Recognition of a Thermosipho archease domain by a helical minibinder

A surface that mixes carboxylates with exposed hydrocarbon poses two problems at once: a partner must cover the nonpolar groups, and it must compensate any charges that it strips of water. The target here, an archease domain-containing protein from Thermosipho, presented such a surface, with an acidic helix bearing nonpolar side chains beside a stretch of strand and loop.

Target sequence: MYREIDHTADIAFEIVNDTFLGLLEDILKIIHDTYKVENINCNIAKVQEYDIKENEDGVFDIVNDWIAAIELGYFPVKIEKDKKYKTTFCSYSKIEGETFKALTYHNLKIEKKANKLSIKVVFDI

Starting binder, 87 residues: ESERLKWVKSVANSGISGFRIVVKALYALYKEMRIQQRLLSREEFKKLWPEYRKLIRKFKKRVSKYKNPEEKERAERAISQAEALMQ

This is the structural model for those sequences.
């Protein structure tokens, strides 16, 4: 007899903000506070645009792009909305802190209450 | 070949069907695809699509048998996101 057991560590956050962009900015801050990146150089910068809906799938898409780009040496420094969402990435030399493997779909739901948006984000580490 | 993709393949080829391992492999596959999409031209990236579709088909087969509707939906959404990268 066997059963699957959960051995993987997960980290979860709850975020409240006025706008969808604000939710993404707060998720970006979580990444900045977690990854502890050294020597960000914005003279070497790239911009990624996203064609997303302002929903949970859009959050999944953008945030997992950030996680992938970091493995390639590009750290997300700004998320903004012009006509489309776009992230500015800058190069970096070193990461000292923890990193995330992925943003998961676990409990990933945007809720609207009294003109505020909230989301729970669960990362695999 | 990255260690990430090797692990995804090992899960795909293993017969392991448990939701938590499969969904983590799907997230790993998605990240691998994002990385290759950034590193390669679109034409070179497309050459990897047969391999990715093969892996996705193996995971879809297991996910199709899940009885927990919430777990099944979460795995299906991860699959859909990976498939969208191949459009």
């Amino acid at each position: 007899m066997y059963r699957e057991i959960d051995h993987t560590a997960d980290i979860a956050f709850e975020i409240v903000n006025d706008t969808f962009l604000g939710l993404l900015e707060d998720i970006l801050k979580i990444i900045h506070d977690t990854y502890k990146v050294e020597n960000i150089n914005c003279n070497i910068a790239k911009v990624q645009e996203y064609d997303i809906k302002e929903n949970e799938d859009g959050v999944f898409d953008i945030v997992n792009d950030w996680i992938a780009a970091i493995e390639l040496g590009y750290f997300p420094v700004k998320i903004e909305k012009d006509k489309k969402y776009k992230t500015t990435f800058c190069s970096y030399s070193k990461i000292e802190g923890e990193t995330f493997k992925a943003l998961t779909y676990h409990n990933l739901k945007i809720e609207k209450k009294a003109n505020k948006l909230s989301i729970k984000v669960v990362f695999d580490i | 070949e990255s260690e990430r993709l090797k692990w995804v393949k090992s899960v795909a080829n293993s017969g392991i069907s448990g939701f938590r391992i499969v969904v983590k492999a799907l997230y790993a596959l998605y990240k691998e695809m994002r990385i290759q999409q950034r590193l390669l031209s679109r034409e070179e990236f497309k050459k990897l699509w047969p391999e990715y579709r093969k892996l996705i088909r193996k995971f879809k087969k297991r996910v199709s048998k899940y009885k927990n509707p919430e777990e099944k939906e979460r795995a299906e959404r991860a699959i859909s996101q990976a498939e969208a990268l191949m459009q």

In the starting model, binder helix 2 lay along the target helix from Phe60 to Leu72, while binder helix 4 met target Asp57, Phe60 and the loop residues Tyr105 and His106. Each mutant was compared with the template, meaning the best design up to that point. All structures and effects came from computation, not from experiment.

1. K24L in the binder was expected to lower affinity for the target sharply. Lys24, on helix 2, had formed a salt bridge with Asp124 on a target strand. Leucine offered that carboxylate neither a charge nor a hydrogen bond, which may explain why the mutant could not be placed reliably on the target. The starting design remained the template.

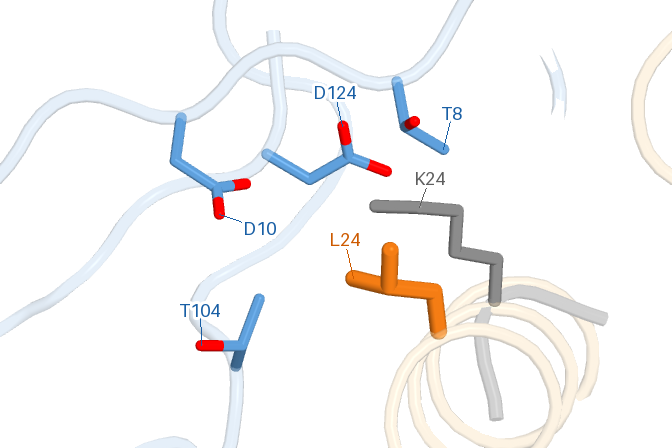
K24L near target Thr8, Asp10, Thr104 and Asp124, with the old side chain in gray, the new one in orange and target residues in blue. Throughout, dashed lines are the polar contacts of just the one model drawn; the discussion ignores those that don't recur across predictions.

2. Mutant L39W registered a steep fall in predicted affinity. Leu39 of binder helix 2 had rested against target Leu72, a simple pairing of aliphatic groups. No dependable binding geometry emerged with tryptophan, so it could only be inferred that the indole was too bulky or the wrong shape for this spot. Leucine was kept.

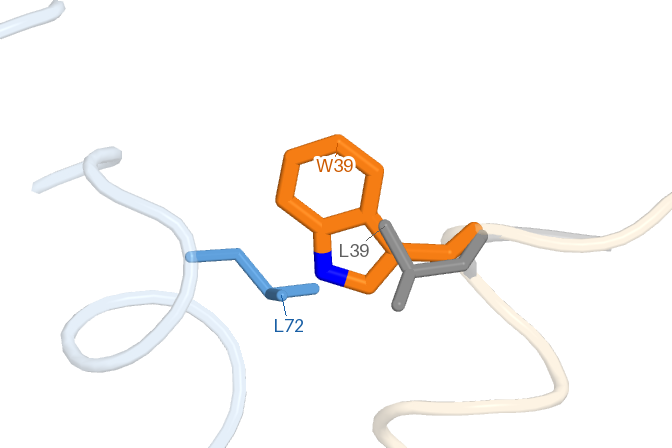
L39W, overlaid on the template's pose, beside target Leu72.

3. There was reason to expect that Y27Q would make binding much weaker. Tyr27 of binder helix 2 had laid its ring against target Phe60, Ala102 and Thr104 and hydrogen bonded to the backbone of Tyr105. Glutamine could form hydrogen bonds too, but probably lacked the reach and broad face to fill this site. The mutant's placement was uncertain, and tyrosine stayed.

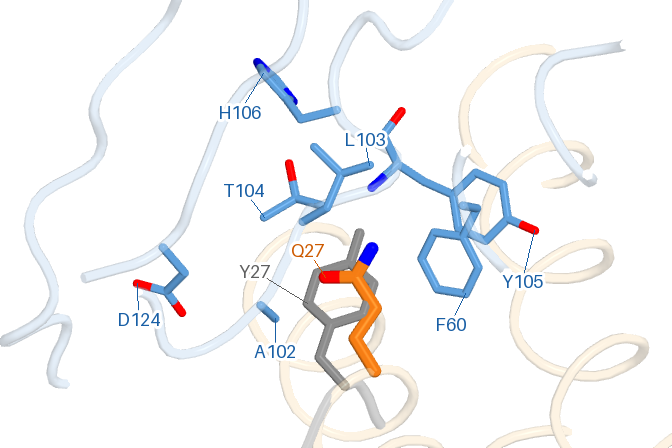
Y27Q among target residues including Phe60, Ala102, Thr104 and Tyr105.

4. Once R20L was introduced, the modelled interaction weakened. Arg20 of binder helix 2 had lain against target Asp6 and formed a salt bridge with it. Leucine could supply hydrocarbon contact but no ion pair, a plausible cause of the loss, although the mutant gave no trustworthy complex to inspect. The change was dropped.

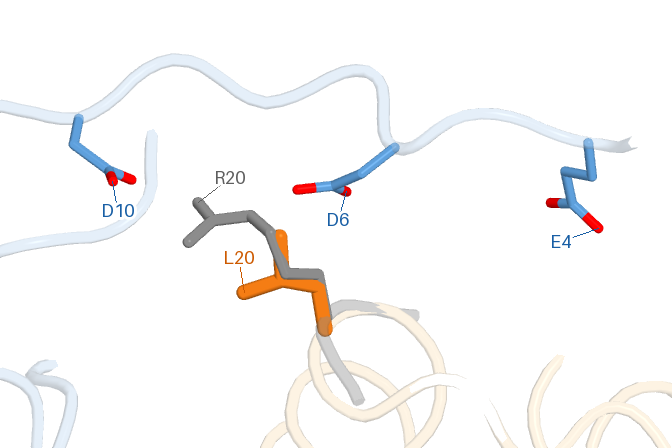
R20L with target Glu4, Asp6 and Asp10.

5. R20H in the binder was expected to reduce affinity, and it too left the binding mode unresolved. Histidine, though polar, is shorter than arginine and mostly uncharged at neutral pH. Together with the leucine mutant, it suggested that pairing with target Asp6 called for length, positive charge or both. Arg20 was retained.

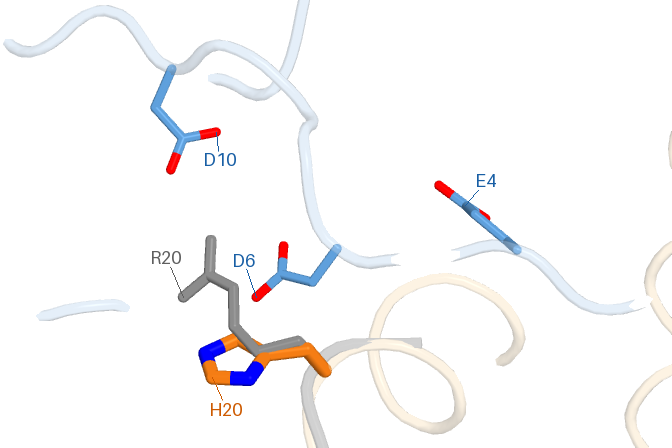
R20H with target Glu4, Asp6 and Asp10.

6. Mutant K31N came out lower in predicted affinity. Lys31 of binder helix 2 had touched target Ala68 and Lys101, paired with Glu71 and donated a hydrogen bond to the Lys101 backbone. A short, neutral asparagine presumably could not span these partners on helix and strand. No well-defined complex was obtained, and lysine was kept.

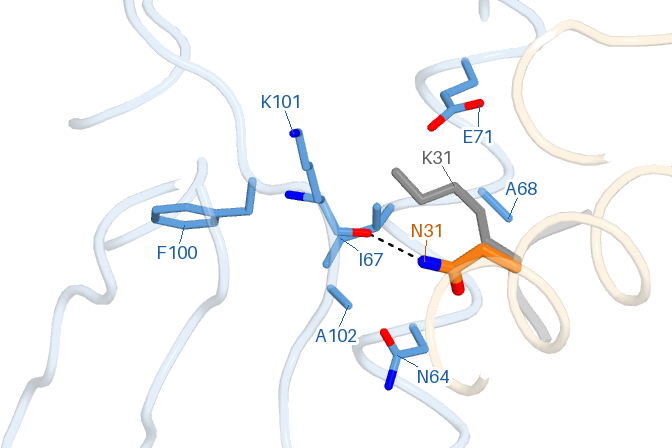
K31N among target residues including Ala68, Glu71 and Lys101.

7. There was reason to expect that I35M would weaken binding greatly. Ile35 of binder helix 2 had fitted against Ala68, Glu71 and Leu72 on the target helix. Methionine preserved the nonpolar character but exchanged a compact, branched group for a long, flexible one, which may have spoiled the fit. The mutant found no convincing position and was set aside.

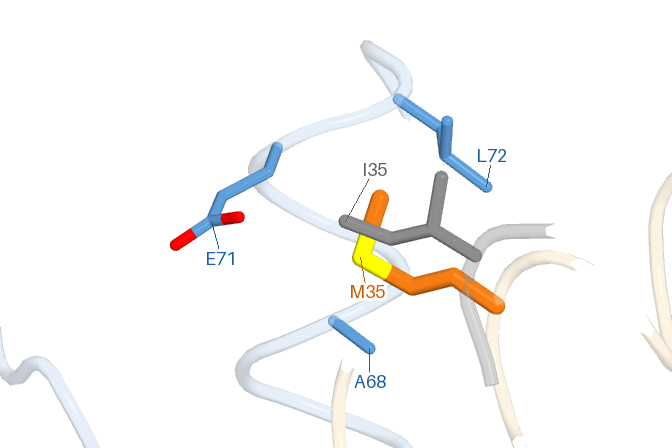
I35M with target Ala68, Glu71 and Leu72.

8. Once I35L was introduced, the predicted interaction became far weaker, again without a reliable geometry. Leucine has the same volume as isoleucine but branches one carbon farther from the backbone. With methionine also disfavored, the patch around target Ala68 and Leu72 appeared to select for shape as well as hydrophobicity. The template was still the starting design.

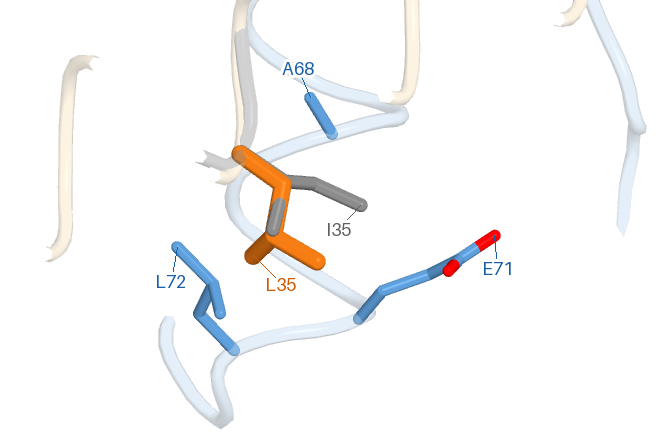
I35L, overlaid on the template's pose, with target Ala68, Glu71 and Leu72.

9. Q81R in the binder was expected to raise affinity greatly. Gln81, on helix 4, had hydrogen bonded to target Tyr105 and the Asp57 backbone. Arginine gave up those bonds, preserved the packing against Phe60 and Tyr105, lay against Asp57 and formed a salt bridge with Asp61. Binder Arg34 lost its own bridge to Asp61, so the benefit may have come from combining ion pairing and aromatic contact in one side chain. This mutant became the template.

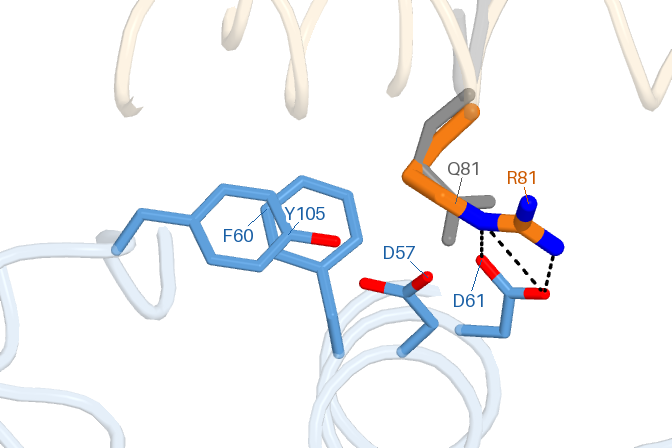
Q81R with target Asp57, Phe60, Asp61 and Tyr105.

10. Mutant R38W registered a rise in predicted affinity. Arg38 of binder helix 2 had paired with target Asp65 and touched Ala69 and Leu72. Tryptophan maintained that packing and extended it to Lys46, Gln48, Tyr74 and Phe89, while replacing the salt bridge with a hydrogen bond to Asp65. The wider coverage by the indole apparently outweighed the lost charge. R38W joined Q81R in the template.

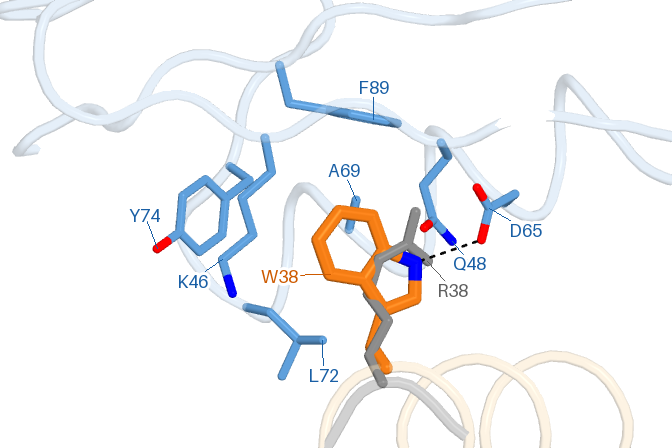
R38W with target Lys46, Gln48, Asp65, Ala69, Leu72, Tyr74 and Phe89.

11. There was reason to expect that Y30R would make binding weaker. Tyr30 of binder helix 2 had covered target Phe60 and Asn64 and hydrogen bonded to Asp61. Arginine made only a salt bridge with Asp61, which binder Arg81 had already engaged in the template. The ring's packing seemed to be worth more, even though binder Arg34 gained a hydrogen bond to target Gln48 and contact with Ala68. Tyrosine was kept.

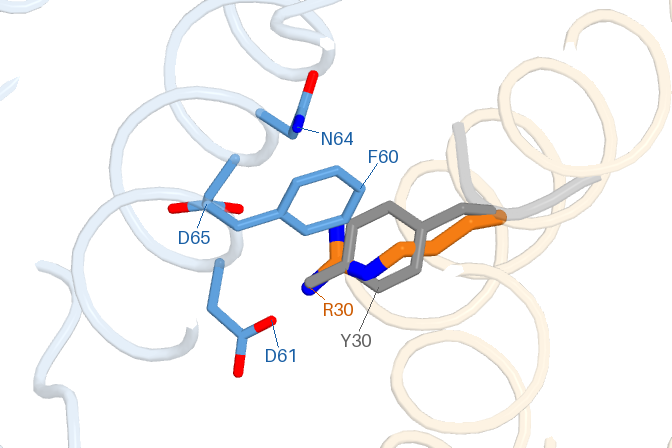
Y30R with target Phe60, Asp61, Asn64 and Asp65.

12. Once R4Q was introduced, the modelled interaction persisted at about the same strength. Arg4 of binder helix 1 had formed a salt bridge with target Glu71, whereas glutamine made no lasting contact. Binder Lys31, already paired with Glu71, now also packed against it, which suggested that the bridge from helix 1 was dispensable. The change was not adopted.

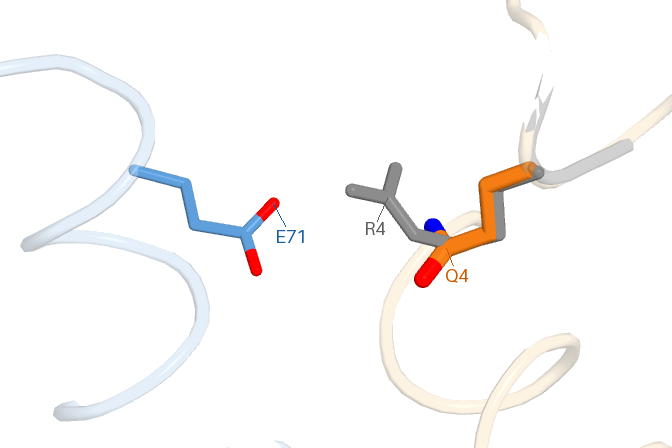
R4Q with target Glu71.

13. K31R in the binder was expected to leave affinity essentially intact. Arginine preserved the salt bridge with target Glu71 and the hydrogen bond to the Lys101 backbone, added one to the Phe100 backbone, and shifted its packing from Ala68 to Ile67. Set beside K31N, this implied that either long cation would serve, with no evident gain from the added bond. The template kept lysine.

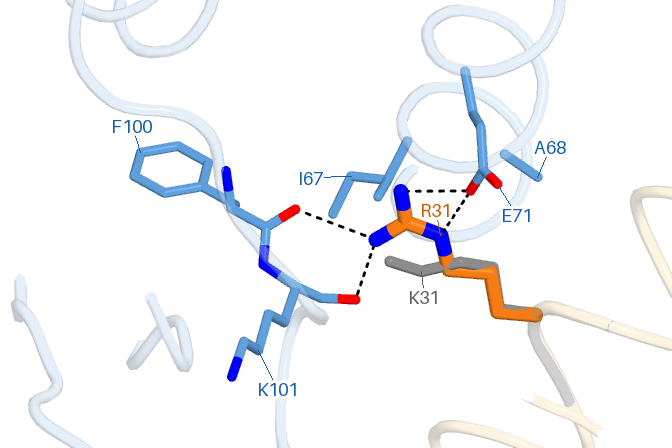
K31R with target Ile67, Ala68, Glu71, Phe100 and Lys101.

14. Mutant A78V came out about level with the template in predicted affinity. Ala78 of binder helix 4 had only grazed target Tyr105, and the larger valine made fuller contact with it. There was evidently room for more hydrocarbon, but the contacts did not explain why filling it brought no advantage. Alanine stayed.

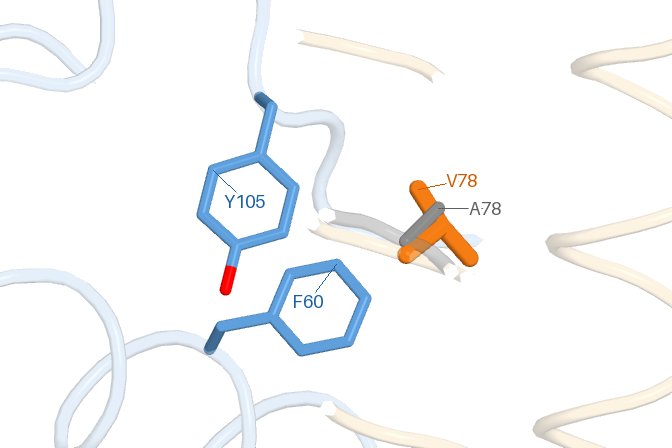
A78V with target Phe60 and Tyr105.

15. There was reason to expect that R74E would make binding neither appreciably stronger nor weaker. Arg74 of binder helix 4 had lain against target Tyr105 and His106 and hydrogen bonded to the latter. Glutamate lost the bond but held the packing, while binder Arg81 gained a salt bridge with target Asp57. Either charge mattered little at position 74 or the new bridge offset the loss. The change was not carried forward.

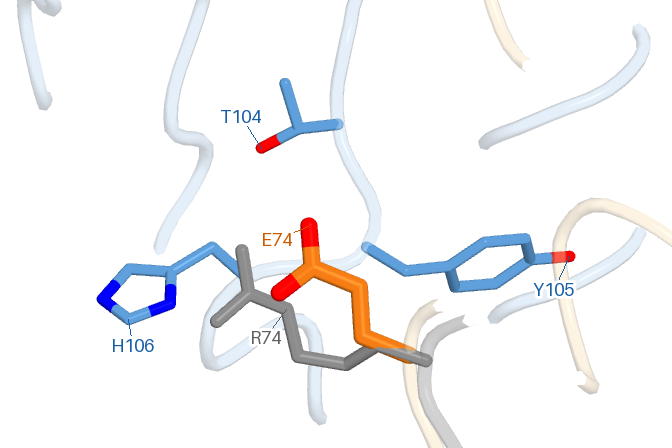
R74E with target Thr104, Tyr105 and His106.

16. Once R77F was introduced, the predicted interaction weakened. Arg77 of binder helix 4 had paired with target Asp57 and leaned on Tyr105. Phenylalanine touched Asp57, Phe60 and Tyr105 but offered no charge. Nearby, binder Arg81 gained a bridge to Asp57 and lost its contact with Tyr105, which binder Glu73 now touched. Placing a ring against a carboxylate, or rearranging these neighbors, may have cost more than the new packing returned. Arginine was retained.

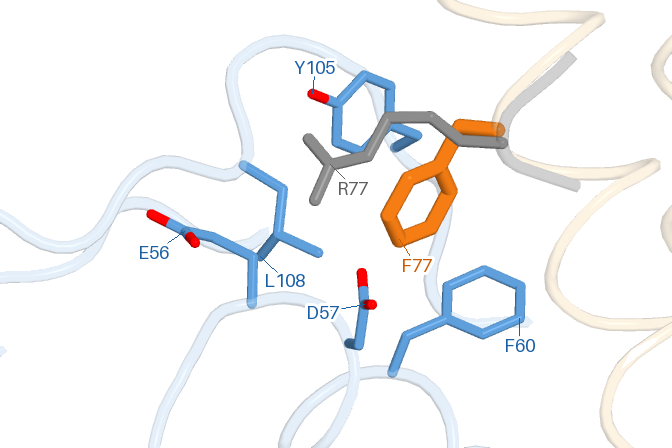
R77F with target Glu56, Asp57, Phe60, Tyr105 and Leu108.

The best design overall was R38W/Q81R, which had a confidently modelled interface and was predicted to bind far better than the starting binder.

Final sequence: ESERLKWVKSVANSGISGFRIVVKALYALYKEMRIQQWLLSREEFKKLWPEYRKLIRKFKKRVSKYKNPEEKERAERAISRAEALMQ

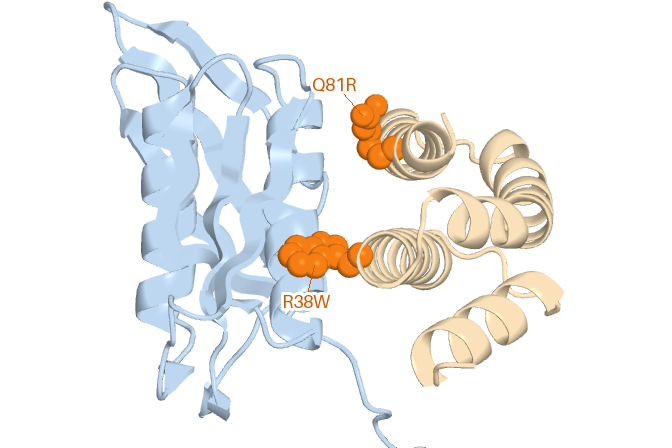
The final complex, with the target in pale blue, the binder in pale orange and the side chains changed by R38W/Q81R as orange spheres.

The predictions favored a binder whose helix 2 carried closely fitted nonpolar groups. Tyr27 and Tyr30 covered the region of target Phe60 while supplying hydrogen bonds, and Ile35 and Leu39 met target Leu72. At binder position 38, tryptophan was preferred to arginine, combining broad packing with a hydrogen bond to target Asp65.

Around these groups, the predictions favored long cations facing target carboxylates: binder Arg20 with Asp6, Lys24 with Asp124, lysine or arginine at 31 with Glu71 and, on helix 4, Arg77 with Asp57 and Arg81 with Asp61. Binder positions 4, 74 and 78 each tolerated the one substitute tried. The changes to avoid, by the same predictions, were neutral replacements at 20, 24, 31 or 77, loss of the ring at 27 or 30, a differently shaped aliphatic group at 35, and a bulky indole at 39.